Researcher: The target is a putative pre-16S rRNA nuclease from Bacteria candidate phyla, possibly just one domain of it.

Target sequence: MTKGKYLGIDFGDKRVGIAISDFNKEISFPRDFLEYKSTRGLITEIKKLCEEEQITKIVLGLPIQMDGTFGERAIETQKFFDKLKKHLQGIDIDFFDERLSTEYASKALHKQGIRAKEQKGKRDTLSAQIILQNYLNSLRSK

Starting nanobody, numbered sequentially along the chain: QVQLQESGGGLVQAGGSLRLSCAASGSNISNRLMGWYRQAPGKQREFVAISIGESPTYAGSVKGRFTISRDNAKNTVYLQMNSLEPEDTAVYYCNVLYGSAIYWGQGTQVTVSA

Co-folded model of the target and the binder:
Amino acid sequence: MTKGKYLGIDFGDKRVGIAISDFNKEISFPRDFLEYKSTRGLITEIKKLCEEEQITKIVLGLPIQMDGTFGERAIETQKFFDKLKKHLQGIDIDFFDERLSTEYASKALHKQGIRAKEQKGKRDTLSAQIILQNYLNSLRSK
Amino acid sequence: QVQLQESGGGLVQAGGSLRLSCAASGSNISNRLMGWYRQAPGKQREFVAISIGESPTYAGSVKGRFTISRDNAKNTVYLQMNSLEPEDTAVYYCNVLYGSAIYWGQGTQVTVSA
């Protein structure tokens, strides 16, 4: 594996969820969300975070509809991906399909001792962590 | 303006292989979200594979047997289907997310005989 950490992003219209892996890429840790006030401002904050934390890959959650098709949220996420790729040269950017990872997300929170009822509330605050953790887990299951 | 044309479908015996192609015109598909979907008679359309960047995603029923890939120079995405089973019989569609819209191909029939 390349050196450095991975950054997980749960892209939203008002807030952007952030999570960062350890150097061994085994565990994801949540960080404070970023306010989405402007695209330029958000990109600037992400660039700064990537430099400070030695990020080599960004994992961007892909909100696919239940039938597997792309919806409005996927369209906005693709637009955000384009902006990231243009401004963050040298950092690999990958998507992770959140629909196919729901089982993994539930397992990760359960492994942390978080009960199903508690998961609902914490899921709103831990979505980026779940995305990144599922991505990291998928790398080992191969 | 984006048009997608699937090809490569046909009749194949169980255990065989097919390679589907989805050729795009009217846009460059580099760095675009593209997917393969299928619809069997009497069933809802289901997800098969999605490609962007380095990490394609597959439906559980096809993982390990199907591979999505791209040739950006030919503006084409592929679906390599190995170890085909009768349950894989369906019309296969590709799509692409370009700009603010989703474009679909017209589909190609894949029939897997026992």

Modeller: All structures and binding effects here come from computational prediction rather than laboratory measurement.

Researcher: Is L to P at position 33 of the binder favourable or unfavourable?

Modeller: Unfavourable, by prediction. In CDR1, L33 rests against the target's L62, F70, Q78 and F95, and its backbone hydrogen-bonds to Q78. The proline variant has no reliable placement on the target. Proline restricts the backbone and lacks an amide hydrogen, which this version of the loop may not accommodate.

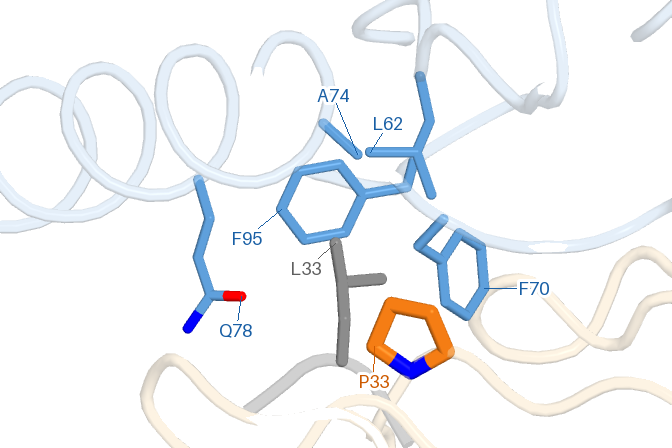
L to P at position 33 near target L62, F70, Q78 and F95, with the old side chain gray, the new one orange and target residues blue. Only one of the repeated predictions is pictured each time, with dashes for its possible hydrogen bonds; only those that persist from model to model count as bonds in the text.

Researcher: What happens to binding with I to V at position 52?

Modeller: It is predicted to improve. In CDR2, I52 touches target F81 and F95, while valine keeps F95 only. Binder E54 also comes near the like-charged target D92, so the contacts don't explain the gain. Perhaps the smaller hydrophobic group fits more easily. V52 joins the best design so far.

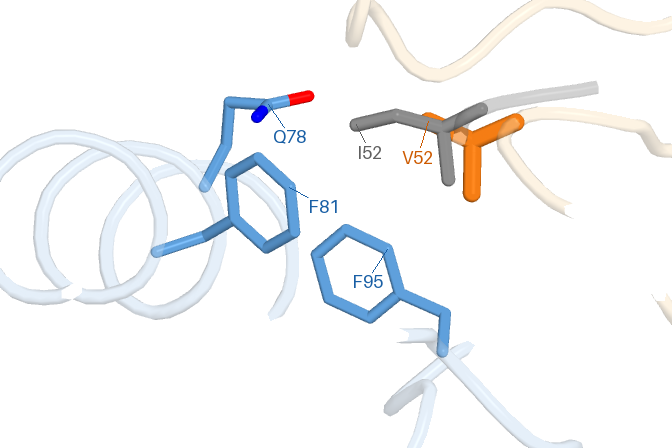
I to V at position 52, beside target Q78, F81 and F95.

Researcher: A colleague thinks T to H at position 57 binds more poorly than the best design so far. Is that true?

Modeller: Yes, the prediction agrees. T57 in CDR2 lies against target D97, and with histidine the complex becomes uncertain. The ring may be too bulky for a spot that suits a small polar side chain.

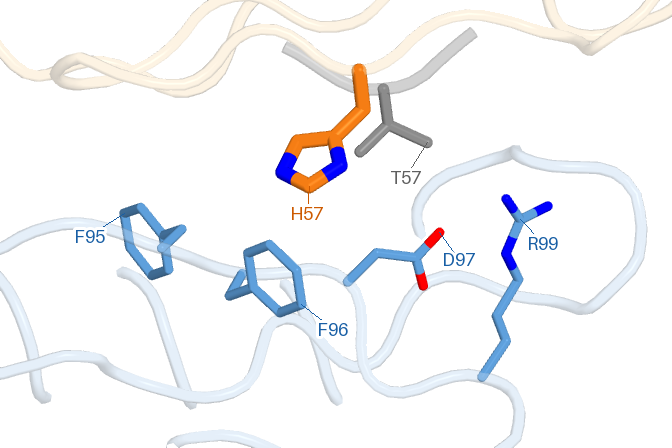
T to H at position 57, beside target F95, F96, D97 and R99.

Researcher: Should I prioritize R to E at position 32?

Modeller: No, predicted binding falls sharply. R32 in CDR1 forms a salt bridge with target D82, and the glutamate variant finds no convincing binding position. Reversing the charge probably turns that attraction into repulsion.

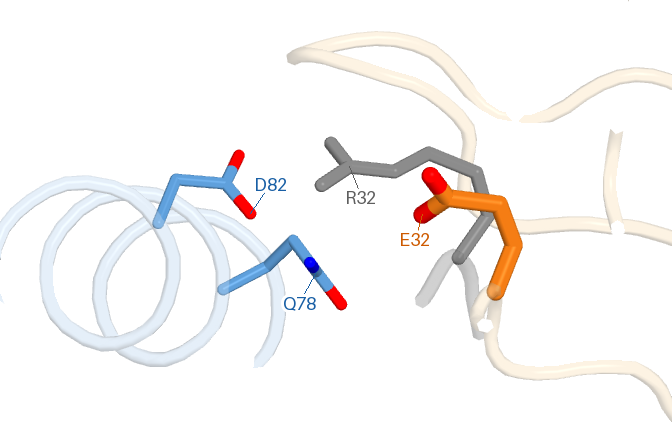
R to E at position 32, near target Q78 and D82.

Researcher: Does the variant with R to S at position 32 bind less well than the best design so far?

Modeller: Yes, it is expected to bind less well, though the drop is smaller than with glutamate. Serine is short and uncharged, so it cannot keep the salt bridge to target D82. With no trustworthy complex to inspect, I can't say that this is the cause.

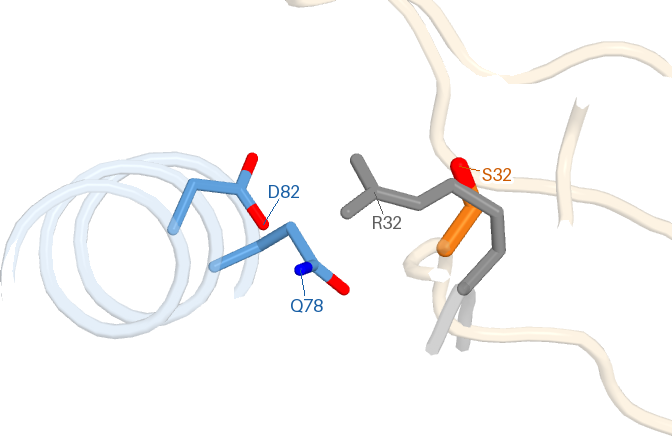
R to S at position 32, near target Q78 and D82.

Researcher: I'm worried G to S at position 35 might wreck binding. Should I be?

Modeller: Yes, binding is predicted to worsen greatly. G35, at the end of CDR1, only grazes target F70, and the serine variant cannot be placed with confidence. Glycine may leave room for that aromatic ring, room that even a small polar side chain would intrude on.

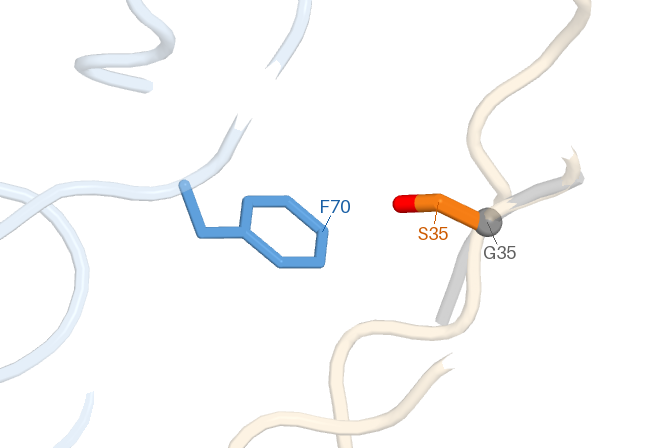
G to S at position 35, laid onto the earlier design's pose beside target F70.

Researcher: Is I to V at position 50 favourable or unfavourable?

Modeller: Neither; it looks neutral in the prediction. I50 in CDR2 meets target I64 and F70, and valine retains only F70. Binder E54 also loses its close approach to target D92, which might offset the reduced packing. I50 stays.

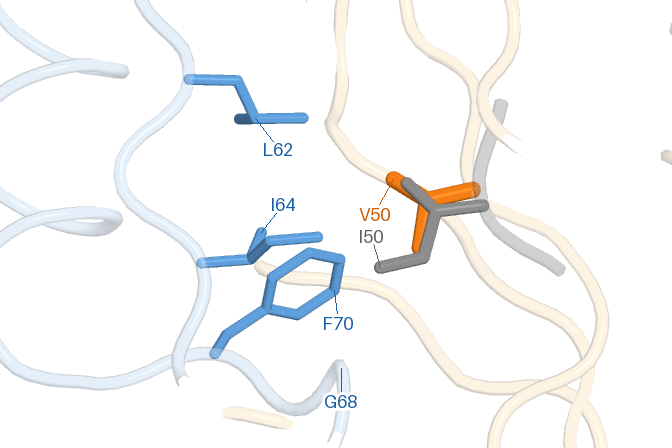
I to V at position 50, among target L62, I64, G68 and F70.

Researcher: What happens with R to N at position 32?

Modeller: Predicted binding stays about level, so R32 is kept. Asparagine gives up the salt bridge to target D82 and merely brushes Q78. The bridge therefore seems dispensable, and its loss alone cannot account for the serine result.

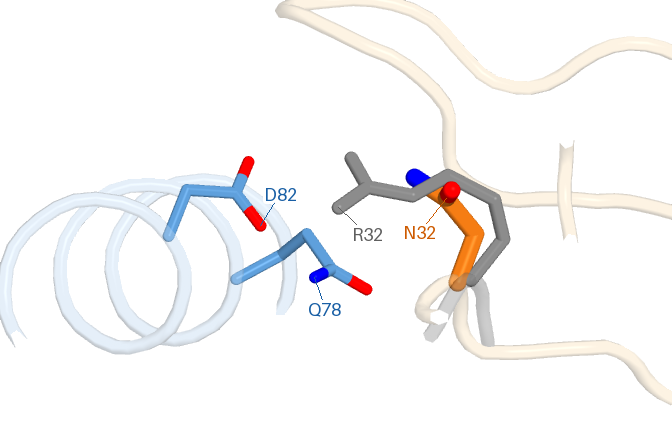
R to N at position 32, near target Q78 and D82.

Researcher: My colleague expects L to N at position 33 to weaken binding. Do you agree?

Modeller: Yes, the modelled loss is large. Leucine sits among target L62, F70 and F95, whereas asparagine yields no dependable complex. The two are similar in size, so the likely problem is burying a polar amide in a hydrophobic patch.

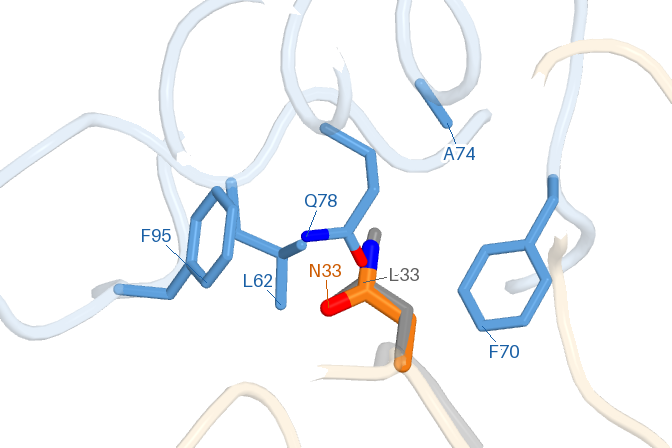
L to N at position 33, laid onto the earlier design's pose near target L62, F70, Q78 and F95.

Researcher: Should L to R at position 33 be a priority?

Modeller: No, binding is expected to fall steeply. Leucine's contacts with target L62, F70 and F95 give way to an uncertain arrangement. Arginine is long and charged, and those nonpolar side chains offer nothing to compensate for stripping away its water.

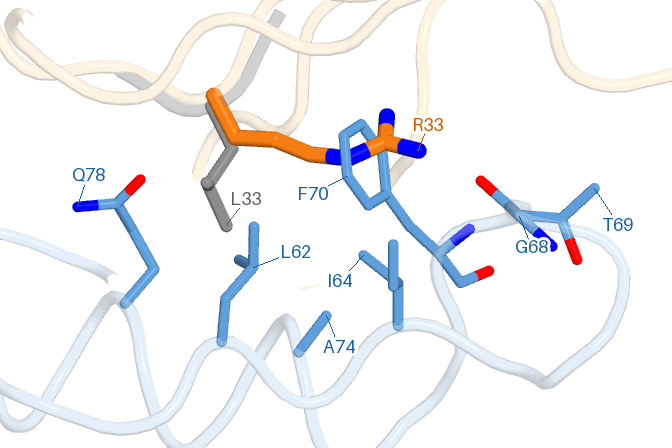
L to R at position 33, laid onto the earlier design's pose near target L62, I64, F70 and Q78.

Researcher: Does I to A at position 50 bind less well than the best design so far?

Modeller: Yes, less well in the prediction. Isoleucine reaches target I64 and F70, but the alanine variant does not settle into a clear pose. Since valine is tolerated, this site seems to need more hydrophobic bulk than a methyl group supplies.

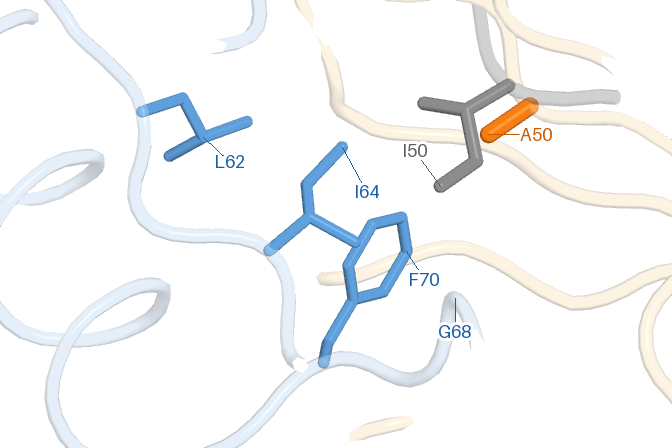
I to A at position 50, among target L62, I64, G68 and F70.

Researcher: Should I worry about R to G at position 32?

Modeller: No, it is predicted to leave binding about the same. Glycine loses the salt bridge to target D82 and only skims Q78. Binder N31 and L33 lose their backbone hydrogen bonds to Q78, and N31 leaves target F81. Meanwhile binder F47, I50 and V52 gain contacts with target R99, G68 and L62, respectively. The changes may cancel out, and R32 remains.

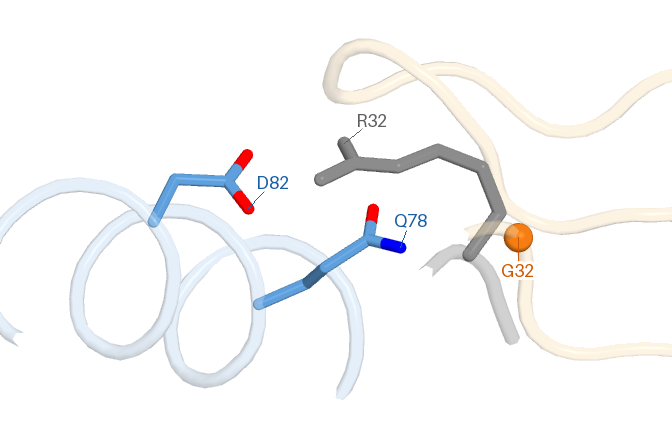
R to G at position 32, near target Q78 and D82.

Researcher: Is N to D at position 31 favourable or unfavourable?

Modeller: Favourable, according to the prediction. N31 in CDR1 lies against target F81 and K85, with a backbone hydrogen bond to Q78. Aspartate loses that bond but keeps both neighbours and forms a salt bridge with K85. Binder V52 also reaches target L62, and binder L97 gains a backbone hydrogen bond to Q78. Adding a complementary charge with little change in shape plausibly explains the gain. D31 is carried forward with V52.

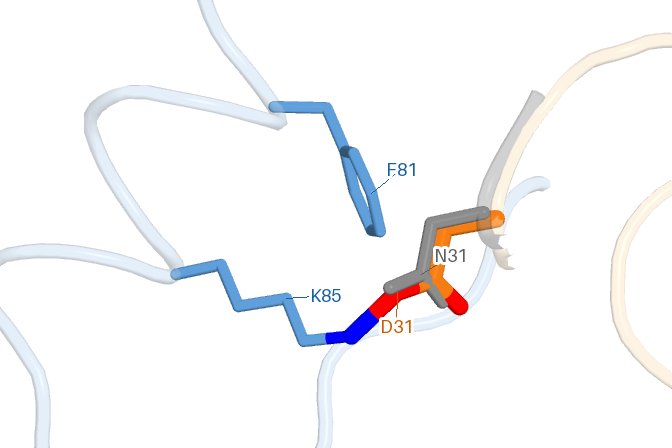
N to D at position 31, beside target F81 and K85.

Researcher: What happens with L to P at position 33 on this background?

Modeller: Now predicted binding improves. Proline keeps leucine's contacts with target L62, F70 and F95, but loses Q78, including the backbone hydrogen bond. Binder R32 gains contact with target F81, though it nears the like-charged K85, and binder T57 hydrogen-bonds to target R99. Binder I50 leaves target F70, and binder E54 loses both its salt bridge to target K57 and its proximity to D92.

The same substitution is unfavourable in the first step, so V52, D31 or both apparently let the loop accommodate a rigid, nonpolar ring. P33 joins them in the best design so far.

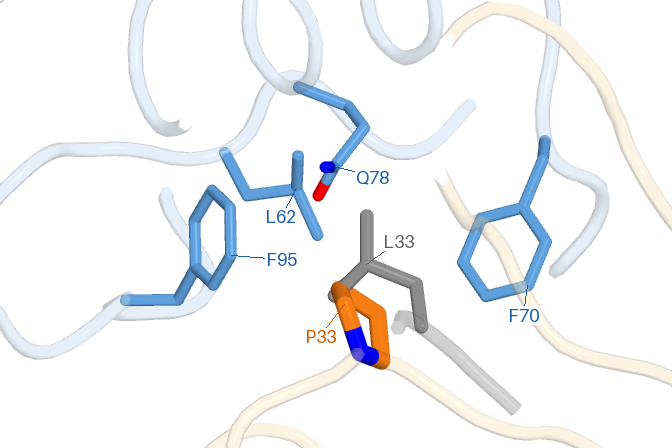
L to P at position 33, among target L62, F70, Q78 and F95.

Researcher: My colleague suspects G to L at position 99 binds more poorly. What is your opinion?

Modeller: Much more poorly, the prediction says. Binder G99 in CDR3 lightly touches target I75, Q78, K79 and D82, while leucine only grazes Q78. Binder R32 also moves away from target F81 and K85. The loop may need glycine's small size or flexibility to lie along this helix.

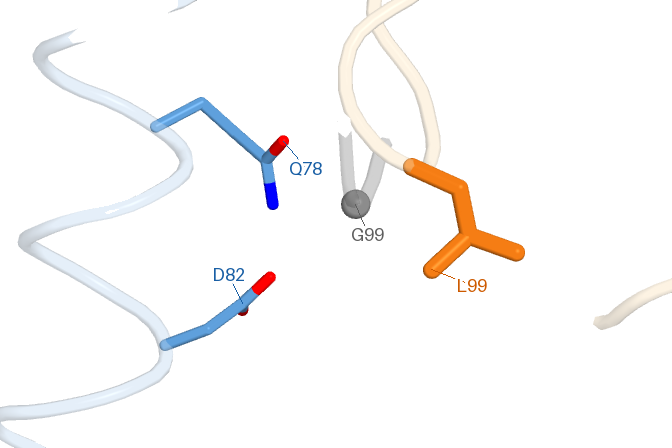
G to L at position 99, near target Q78 and D82.

Researcher: Should I prioritize R to F at position 32?

Modeller: No, computed binding drops a long way. Here arginine touches target F81 and forms its salt bridge with D82, close to K85. Phenylalanine rests against Q78 instead. Binder D31 loses target F81, although binder S55 gains F96. As asparagine and glycine are tolerated on an earlier background, I suspect the bulky ring disturbs the loop, beyond simply removing a charge.

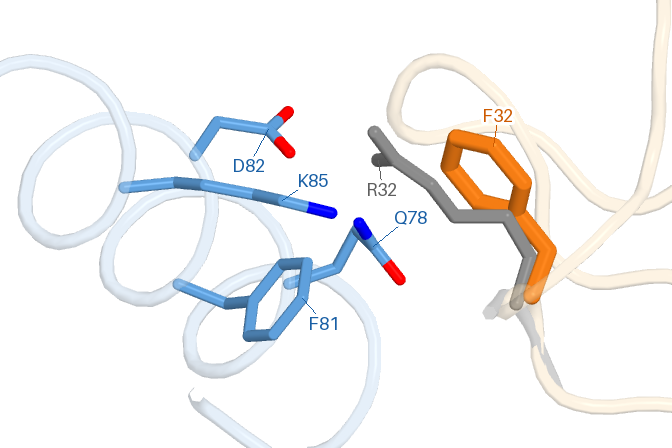
R to F at position 32, near target Q78, F81, D82 and K85.

Researcher: Does L to W at position 97 bind less well than the best design so far?

Modeller: Yes, far less well by prediction. Binder L97 in CDR3 nestles among target F70, A74, I75 and Q78, and the tryptophan variant has no credible pose. Both side chains are hydrophobic, so size and shape are the likely obstacles.

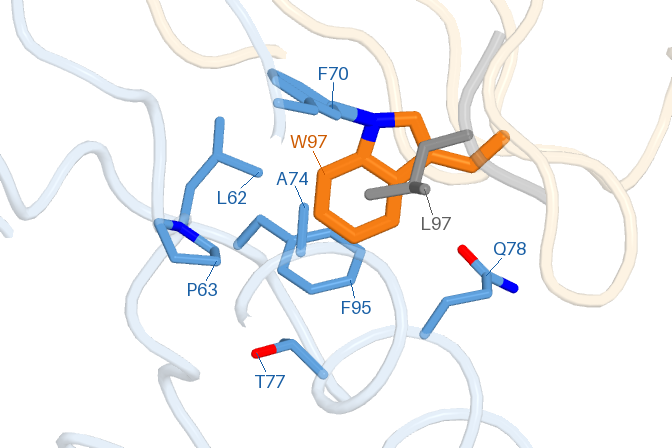
L to W at position 97, near target L62, F70, A74, T77 and Q78.

Researcher: Could V to P at position 52 wreck binding?

Modeller: Probably not; the predicted effect is neutral. Valine touches target L62, F95 and F96, and proline trades L62 for D97. Binder Y37, F47 and I50 gain contacts with target G68, R99 and F70, respectively. Binder R32 and S100 lose target F81 and K79, and T57 loses its hydrogen bond to target R99. Either compact nonpolar residue seems to serve, and V52 stays.

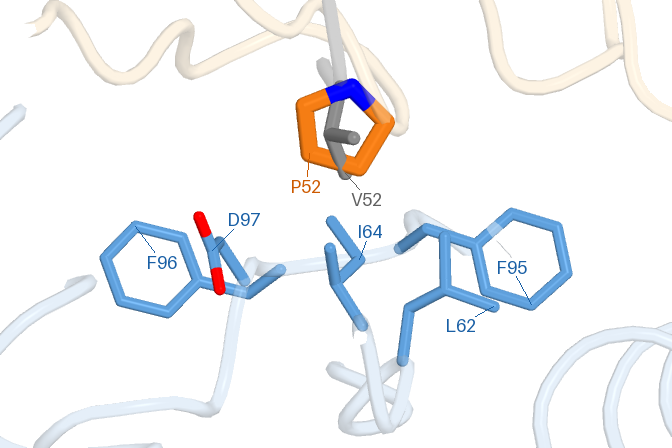
V to P at position 52, near target L62, I64, F95, F96 and D97.

Researcher: Which design is best overall?

Modeller: The one with N to D at position 31, L to P at position 33 and I to V at position 52. It is predicted to bind far better than the start, with moderate confidence in the interface.

Final sequence: QVQLQESGGGLVQAGGSLRLSCAASGSNISDRPMGWYRQAPGKQREFVAISVGESPTYAGSVKGRFTISRDNAKNTVYLQMNSLEPEDTAVYYCNVLYGSAIYWGQGTQVTVSA

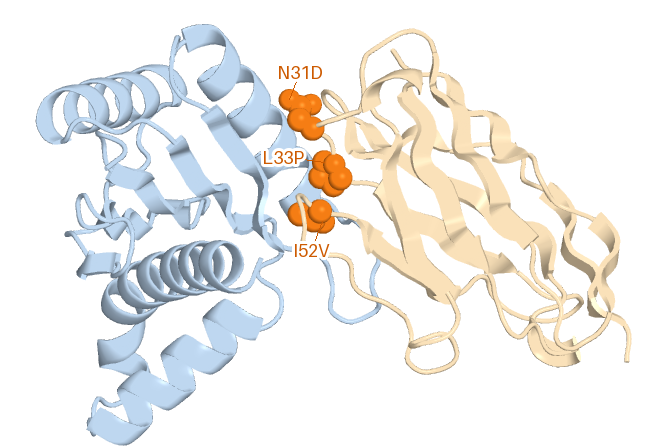
The final complex, with the target pale blue, the binder pale orange and side chains that differ from the start as orange spheres.

Researcher: What does this target want from a binder?

Modeller: The predictions favor compact nonpolar side chains over the target's L62, I64, F70 and F95. On the binder, that means valine or proline at 52, isoleucine or valine at 50, leucine at 97, and proline at 33 once D31 and V52 are present. Binder N95 and I102 also cover target F70, while framework Y37 and F47 meet the loop at target G68, though none of these is varied.

Among the polar contacts, the predictions favor aspartate at 31 facing target K85 and threonine at 57 near R99. Arginine at 32 pairs with target D82, but asparagine and glycine do about as well where tried; glutamate, phenylalanine and, for unclear reasons, serine do worse.

They also favor keeping glycine at 35 and 99, and avoiding polar or charged side chains at 33, alanine at 50 and larger rings at 57 and 97. A rejected substitution can deserve another look once its neighbours change.